# Reading a Nanobody Interface on a Bacterial Single-Stranded DNA-Binding Protein

The target is the single-stranded DNA-binding protein from Nitrospira, perhaps one domain of it. Proteins of this family coat and protect exposed DNA strands. Every structure and outcome below is a prediction model's reading of the interface, not a laboratory measurement.

Target sequence: MTYAHVELVGRVATTPVCAAVGARRVTNLRVAIDRPIQATRPGHTPPLFLSVCIWDHALDHQLPSLTKGQTVKVTGRLDTRTSAHTGLTYTHVVTDHIELMPPEVHRRAA

Starting nanobody: QVQLQESGGGLVQAGGSLRLSCAASGHTISGYDVGWFRQAPGKEREFVGAISRRGGITSYADSVKDRFTISRDNAKNTVYLEMNNLKPEDTAVYYCAAARSLGPIFALADIYDYWGQGTQVTVSS

The two are predicted to dock like this:
């Protein structure tokens, strides 16, 4: 058996979109994750962005409203999609668990 | 490469109904998941609903659930959006969009590869 399980902490970067699928609900959003200090140099380095889907069983009791800017911890599995238009592969997370984290106060990195 | 064209928009009174069509050309629509999005002036484009390429799975934004229905007719190379009990807040330009195999990330507009030009729907109070 093989698998890819991930844990990430990041900021909700887009307004979450919640949609009904039959009797179930799913939320789609992006999470922004700061780049490691060793990978950055003085100047601009953009965050890592990952798309996240959250089915209702992973969300409903803890997070009645997710909003842009909140810091979240997400655990789940990776899955991929390849754009037929560009040929690029996009990786997303299928959420097992999500929780709100206290906002981080970002400090300037050396 | 598939090309999409929406039609069926217009002016309708609140409580009324419209059916939008998303006609595909250049390729068959049968290989694509299709989403409907809408954009009101000054607002960001928002998700309305989606249908899987085989038609077995549909999804709707909460604001339109139970009022809107998405269907597909692969023989006519067309996807439909039936809109019932229309409200003034449904006023927008409606777009259809297509992508191969979206999985559960179907409500984010930027992952759709192909887009129509849009059709205006105006709901008067």
């Amino acid at each position: 058996m093989t698998y890819a399980h991930v844990e990430l902490v990041g900021r909700v970067a887009t307004t979450p979109v919640c949609a009904a699928v039959g009797a179930r609900r799913v939320t789609n959003l992006r999470v922004a994750i700061d780049r490691p200090i060793q990978a950055t140099r003085p100047g601009h380095t953009p965050p890592l962005f990952l798309s996240v889907c959250i089915w209702d069983h992973a969300l409903d009791h803890q997070l009645p409203s997710l909003t842009k800017g909140q810091t979240v911890k997400v655990t789940g599995r990776l899955d991929t999609r390849t754009s037929a238009h560009t040929g690029l592969t996009y990786t997303h997370v299928v959420t097992d668990h999500i929780e709100l984290m206290p906002p981080e106060v970002h400090r300037r990195a050396a | 490469q598939v090309q999409l064209q929406e039609s069926g928009g217009g002016l309708v009174q609140a409580g009324g109904s419209l059916r939008l069509s998303c006609a595909a050309s250049g390729h068959t629509i049968s290989g694509y998941d299709v989403g409907w999005f809408r954009q009101a002036p000054g607002k960001e484009r928002e998700f309305v609903g989606a249908i899987s390429r085989r038609g077995g799975i549909t999804s709707y934004a909460d604001s339109v659930k139970d009022r809107f229905t998405i269907s597909r007719d692969n023989a006519k190379n067309t996807v439909y959006l039936e809109m019932n009990n229309l409200k003034p807040e449904d006023t927008a330009v409606y777009y259809c969009a297509a992508a191969r195999s979206l999985g559960p990330i179907f409500a984010l507009a930027d992952i759709y590869d192909y887009w129509g030009q849009g059709t205006q729907v105006t709901v008067s109070s």

Residues are numbered sequentially along each chain. The binder's long CDR3 loop does most of the work. Its Pro104, Ile105 and Phe106 pack among target strand residues including Val21, Cys53 and His92, while Leu108 covers target Asn28, Leu29 and Arg30. Two CDR3 acids face target arginines: Asp110 pairs with Arg30, and Asp113 with Arg81. At another edge, binder Ser59 in CDR2 and framework residues Tyr60, Asp62 and Lys65 sit near target Ala20 and Arg25.

## The CDR3 loop across the target strands

What happens to the starting design with L108S/D113E, which shortens one CDR3 side chain and lengthens another? Predicted binding is greatly reduced, and the starting design stays the incumbent. Leu108 packs on target Asn28, Leu29 and Arg30; Asp113 bonds with Arg81 and Ser83. The model settles on no reliable placement for the mutant, so its new contacts can't be read. Small, polar Ser probably covers the Leu108 patch poorly, but the pair leaves the blame unassigned.

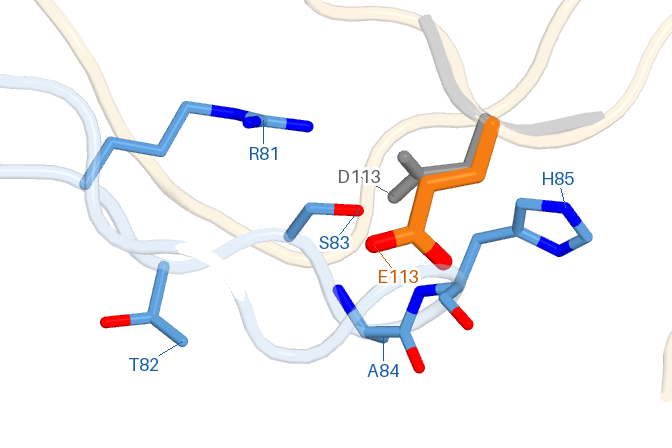
Close-up of D113E, laid onto the earlier design's pose, with the old side chain gray, the new one orange and target residues Arg81, Ser83, Ala84 and His85 blue. Here and below, any dashes link polar atoms that lie close in one sampled model; a bond that most other predictions lack is treated as absent in the text.

How does the incumbent take T58A/F106R, one mutation in CDR2 and one in mid-CDR3? The mutant scores below it, and neither mutation is kept. Position 58 only grazes target Ala20, Val21 and Gly22 either way. Phe106 packs on Ala19, Val21 and Val26; Arg106 loses that packing, keeping only its backbone hydrogen bond to Asn28. A charged side chain likely suits this nonpolar patch badly, though Ser59 and Ile105 lose contacts too.

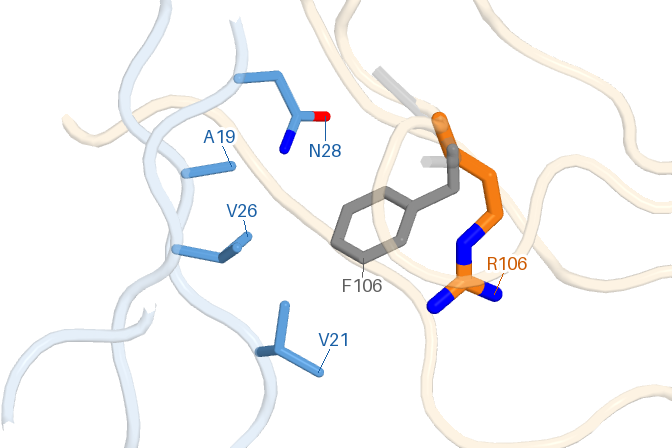
Close-up of F106R beside target residues Ala19, Val21, Val26 and Asn28.

## Position 108 and its neighbors

What if the same CDR3 carries L108F/Y114R, a larger side chain at one site and a charged one at the other? The mutant is expected to be a stronger binder and becomes the incumbent, with both mutations carried forward. Phe108 keeps Leu108's contacts and adds target Thr14, while Arg114 still packs on His85, as Tyr114 did. The broader aromatic ring plausibly helps, but the two mutations arrive together.

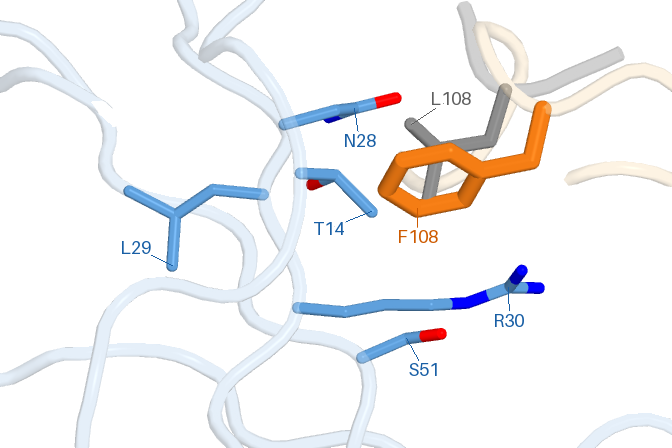
Close-up of L108F beside target residues Thr14, Asn28, Leu29, Arg30 and Ser51.

Does I57D/R100Q, in CDR2 and early CDR3, change the picture? Predicted binding is about the same, so the incumbent stands without these mutations. Ile57 merely brushes target Val21, and Asp57 loses even that. Arg100 packs on Ala84; Gln100 packs on Ala84 and His85, and its side chain hydrogen-bonds to His85's backbone. Why this added bond brings no net gain is not clear from the contacts.

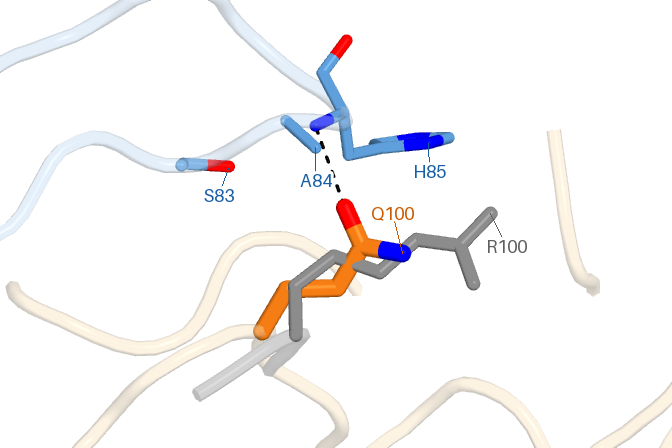
Close-up of R100Q beside target residues Ser83, Ala84 and His85.

And S101D/F108L, which puts an acid in CDR3 and returns position 108 to Leu? The modelled interaction gets weaker, and the incumbent holds. Ser101 gives up its backbone hydrogen bond to target Arg81, leaving Asp101 only grazing it. Leu108 still packs on Asn28 and Leu29 but loses Thr14 and Arg30, as might be expected of a smaller side chain without a ring. Either change could contribute.

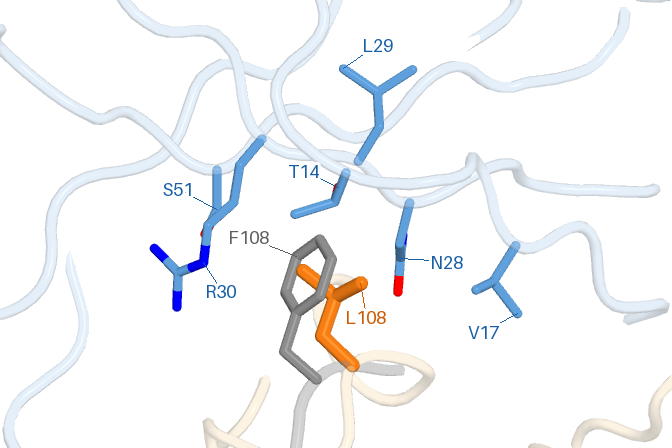
Close-up of F108L beside target residues Thr14, Asn28, Leu29, Arg30 and Ser51.

How does the loop respond to I105N/D113Q, two mutations that bring in neutral, polar side chains? The mutant scores far below the incumbent and is set aside. Ile105 packs on target Ser51, Val52, Cys53 and His92; Asn105 keeps only His92, now with a hydrogen bond. Gln113 still packs on His85 but loses Asp113's hydrogen bond to Ser83. One new polar contact seems not to repay the lost packing and bonding.

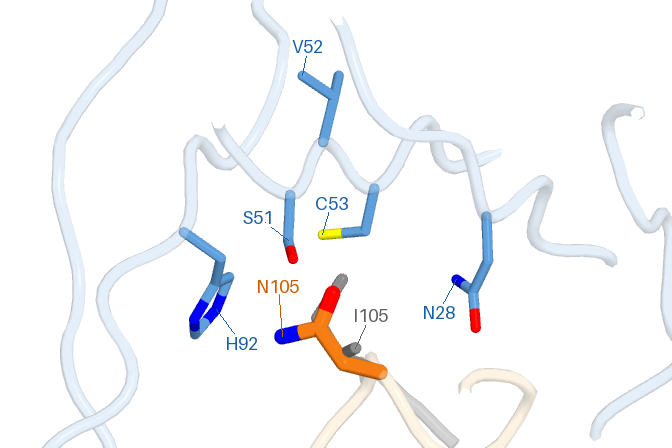
Close-up of I105N beside target residues Ser51, Val52, Cys53 and His92.

## Position 105, between Cys53 and His92

Can position 105 take an acid, in the triple mutant T58I/I105D/R114Y? Predicted binding falls sharply, and the incumbent remains. The modelled pose shifts: Asp105 leaves its old packing partners and forms a salt bridge with target Arg81, while Tyr114 packs on His85 as Arg114 did. Meanwhile framework Tyr60 and Lys65 lose their contacts with Ala20. The new salt bridge evidently doesn't offset the whole change, but no single mutation can be blamed.

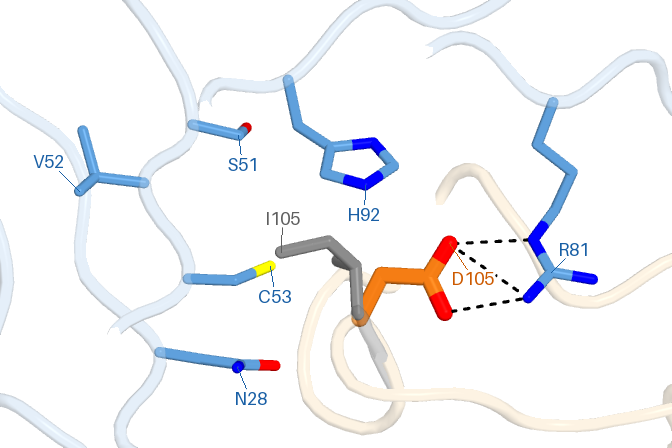
Close-up of I105D beside target residues Ser51, Val52, Cys53, Arg81 and His92.

What about T58I/S101D/I105D, which keeps two of those mutations and leaves Arg114 alone? This mutant, too, is expected to be a much weaker binder, so nothing is carried forward. Asp105 again pairs with target Arg81, and Asp101 keeps Ser101's backbone hydrogen bond to it. Tyr60 and Lys65 again lose Ala20. Bulkier, greasier Ile58 may disturb that edge, since it is present both times, but so is Asp105.

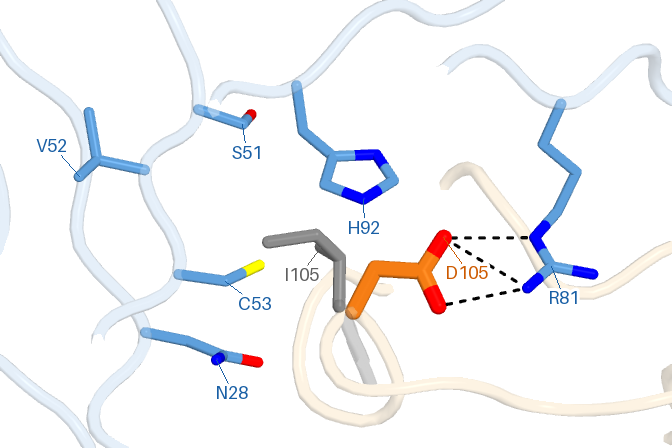
Close-up of I105D beside target residues Val52, Cys53, Arg81 and His92.

Now keep S101D and I105D, leave Thr58 as it is, and add R100Q: how does R100Q/S101D/I105D fare? It scores above the incumbent and replaces it, all three mutations included. Asp105 now packs on target His92 alone, with no salt bridge to Arg81. Gln100's backbone hydrogen-bonds to Arg81, Phe108 gains Ser51 while losing Thr14, and Ile111 packs on Tyr90. Asp105 is therefore tolerable in this setting, though its own contribution is not isolated.

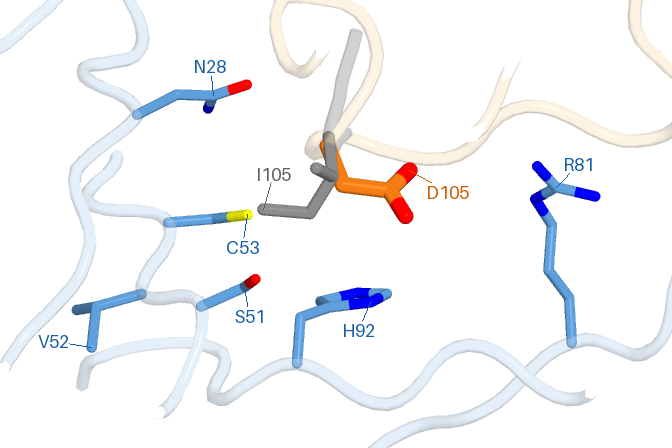
Close-up of I105D beside target residues Ser51, Val52, Cys53, Arg81 and His92.

## The CDR2 edge and the CDR3 acids

At the CDR2 edge, what does T58A/S59E do? Predicted binding drops heavily, and the incumbent is unchanged. Thr58 and Ser59 both lie lightly against target Ala20 and Val21. No dependable placement emerges for the mutant, so its contacts are unknown. Glu is larger than Ser and charged, which plausibly suits these small, nonpolar neighbors poorly.

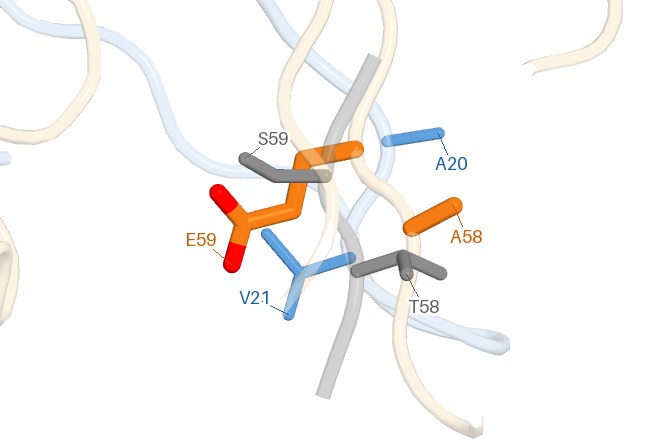
Close-up of S59E and T58A beside target residues Ala20 and Val21.

Back in CDR3, what follows from Q100E/F108L? The mutant is expected to be a weaker binder, and the incumbent keeps Gln100 and Phe108. Glu100 gains packing on target Ser83, Ala84 and His85, plus side-chain hydrogen bonds to the backbones of Ala84 and His85. Leu108 touches the same residues as Phe108. Framework Asp62, however, loses its contacts with Cys18. The local contacts alone don't explain the decline.

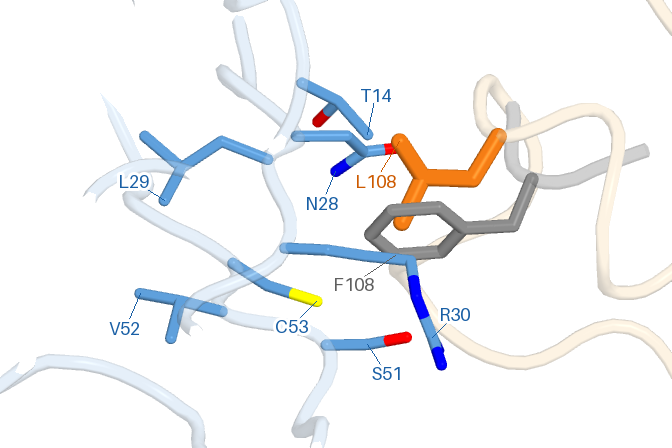
Close-up of F108L beside target residues Asn28, Leu29, Arg30, Ser51 and Cys53.

Does Y32K/Q100E/I111V, spanning CDR1 and both ends of CDR3, behave differently? The modelled interaction gets much weaker, and none of the three is kept. Position 32 has no steady target contact before or after. Glu100 now only grazes His85, without Gln100's backbone bond to Arg81. Ile111 bonds to Arg81 through its backbone and packs on Arg81 and Tyr90; Val111 loses all of this. Val's smaller side chain may fill the site less well.

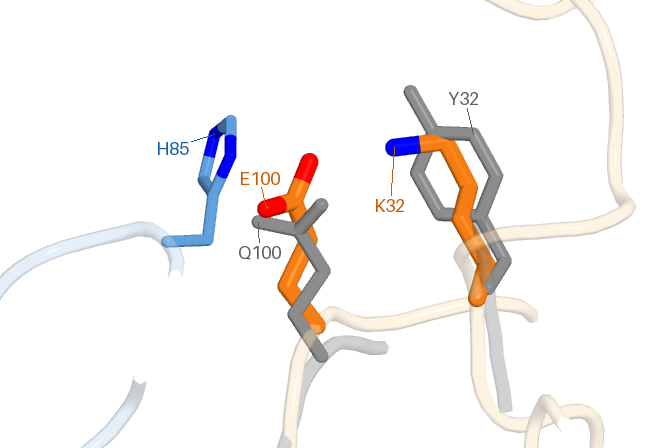
Close-up of Q100E and Y32K near target residue His85, with the old binder laid onto the new pose.

What if S59P/D110K alters the CDR2 edge and reverses a charge in CDR3? The mutant falls far below the incumbent, which stays in place. Asp110 forms a salt bridge with target Arg30. The model gives no trustworthy pose for the mutant, but Lys and Arg are both positive, so repulsion is a reasonable inference. S59P could also contribute.

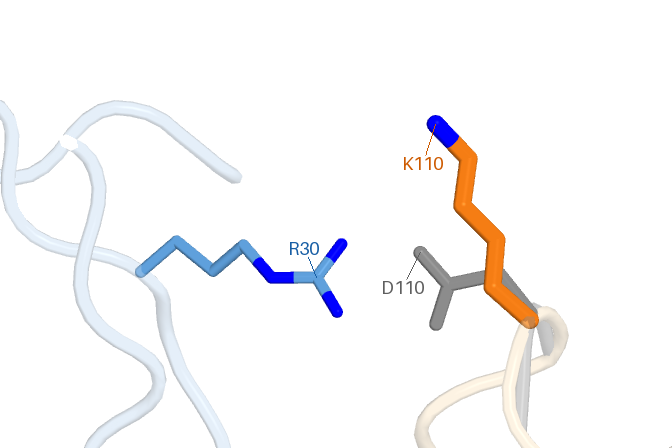
Close-up of D110K, laid onto the earlier design's pose, beside target residue Arg30.

And if D110N/D113S removes both acids without adding positive charge? Predicted binding is again greatly reduced, and both acids remain in the incumbent. Asp110 pairs with target Arg30, while Asp113 hydrogen-bonds to Ser83 and packs on Thr86. The mutant's own contacts can't be read reliably. Neutral Asn cannot form the salt bridge to Arg30, a likely part of the loss.

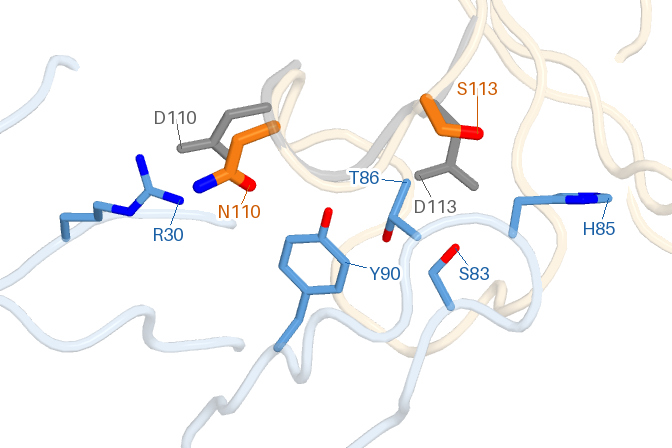
Close-up of D113S and D110N, laid onto the earlier design's pose, beside target residues Arg30, Ser83, His85, Thr86 and Tyr90.

## Around His85 and Ala20

How does S52F/R114Y do, with an aromatic residue placed in CDR2 and Tyr restored at the end of CDR3? It is expected to be a stronger binder and becomes the incumbent, bringing both mutations along. Phe52 makes no steady target contact, just like Ser52. Arg114 has none either, whereas Tyr114 hydrogen-bonds to and packs on target His85. Ser59's side chain also regains its bond to Ala20's backbone. Tyr offers both a ring and a polar group for His85, a plausible benefit, though S52F is not tested apart.

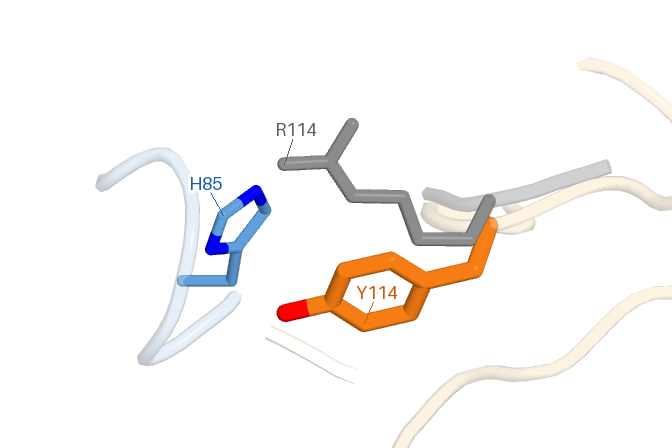
Close-up of R114Y beside target residue His85.

What does the new incumbent make of S59H/D113G? Predicted binding declines severely, and the incumbent stands. Ser59 bonds to target Ala20's backbone; Asp113 bonds to Ser83 and packs on His85. No clear placement is found for the mutant. Gly113 has no side chain with which to make Asp113's contacts, and His59 is bulkier than Ser, so either change could hurt.

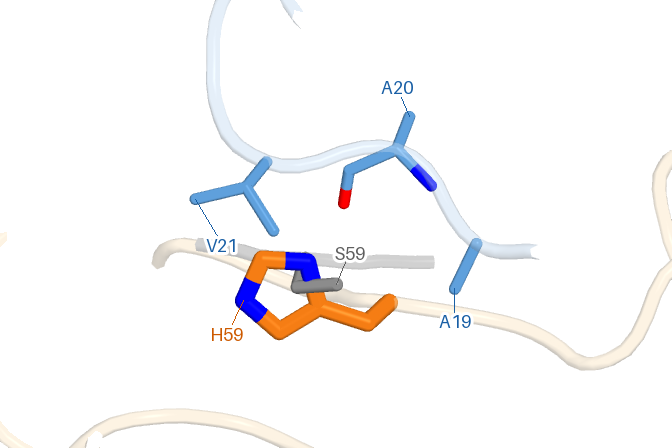
Close-up of S59H beside target residues Ala19, Ala20 and Val21.

Would S59R/D113N, with a side chain at position 113 close to Asp in size, fare otherwise? It too scores far below the incumbent, and neither mutation is adopted. The same contacts to Ala20, Ser83 and His85 are at stake, and the mutant's pose is again unresolved. Asn lacks Asp's negative charge, which may matter near Arg81, but the large, charged Arg59 may be just as costly.

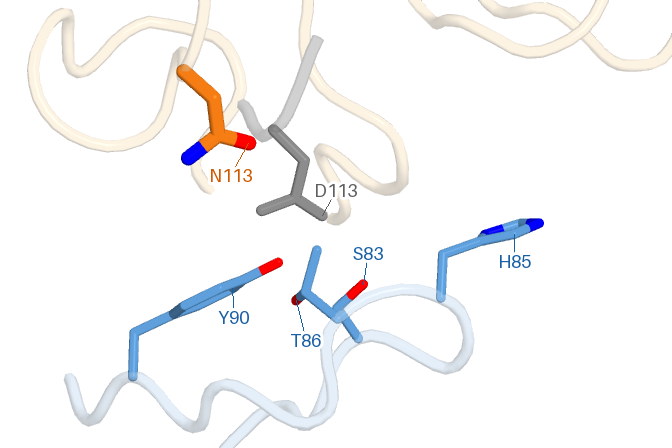
Close-up of D113N beside target residues Ser83, His85, Thr86 and Tyr90.

The overall best is thus the S52F/R114Y mutant, predicted to bind far more strongly than the starting design. It differs from the start by S52F, R100Q, S101D, I105D and L108F; position 114 is Tyr once more.

Best design: QVQLQESGGGLVQAGGSLRLSCAASGHTISGYDVGWFRQAPGKEREFVGAIFRRGGITSYADSVKDRFTISRDNAKNTVYLEMNNLKPEDTAVYYCAAAQDLGPDFAFADIYDYWGQGTQVTVSS

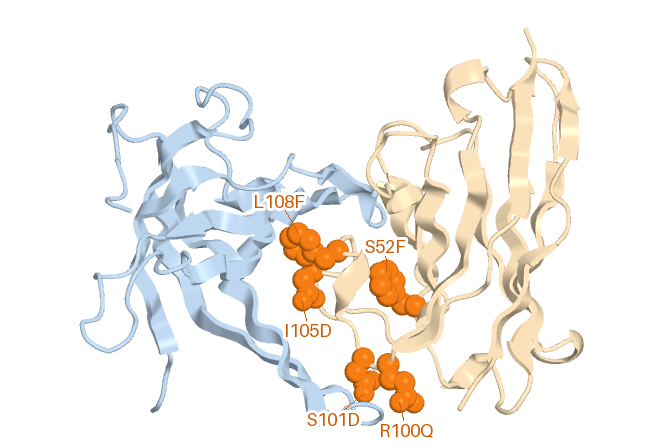
The whole final complex, with the target pale blue, the binder pale orange and the side chains that differ from the start shown as orange spheres.

## What this target wants from a binder

The predictions favor a CDR3 with a nonpolar, partly aromatic core. Pro104 packs on target Cys53, Trp55 and His92, and Phe106 on Ala19, Val21 and Val26. Position 108 favors Phe over Leu beside Asn28, Leu29 and Arg30, and Ser there does badly, though always with a companion mutation.

Acids matter around that core. Asp110 suits Arg30, and both Lys and Asn accompany large losses. Asp113 serves Ser83 and His85; Glu, Gln, Ser, Gly and Asn all appear in much weaker mutants, never alone. Ile111 looks worth keeping beside Tyr90, and Tyr114 suits His85, although Arg114 also appears in an improved design.

At the Ala20 edge, small, polar Ser59 is favored: Glu, Pro, His and Arg all coincide with steep declines, again in combinations. Thr58 is best left alone, with Ile the more suspect replacement.

Position 105 depends on context. Asp works with Gln100 and Asp101 but fails in both mutants with Ile58. The advice is to avoid large or charged groups at position 59, to keep the acids facing Arg30 and Ser83, and not to count a new polar contact as a gain when packing or framework contacts disappear.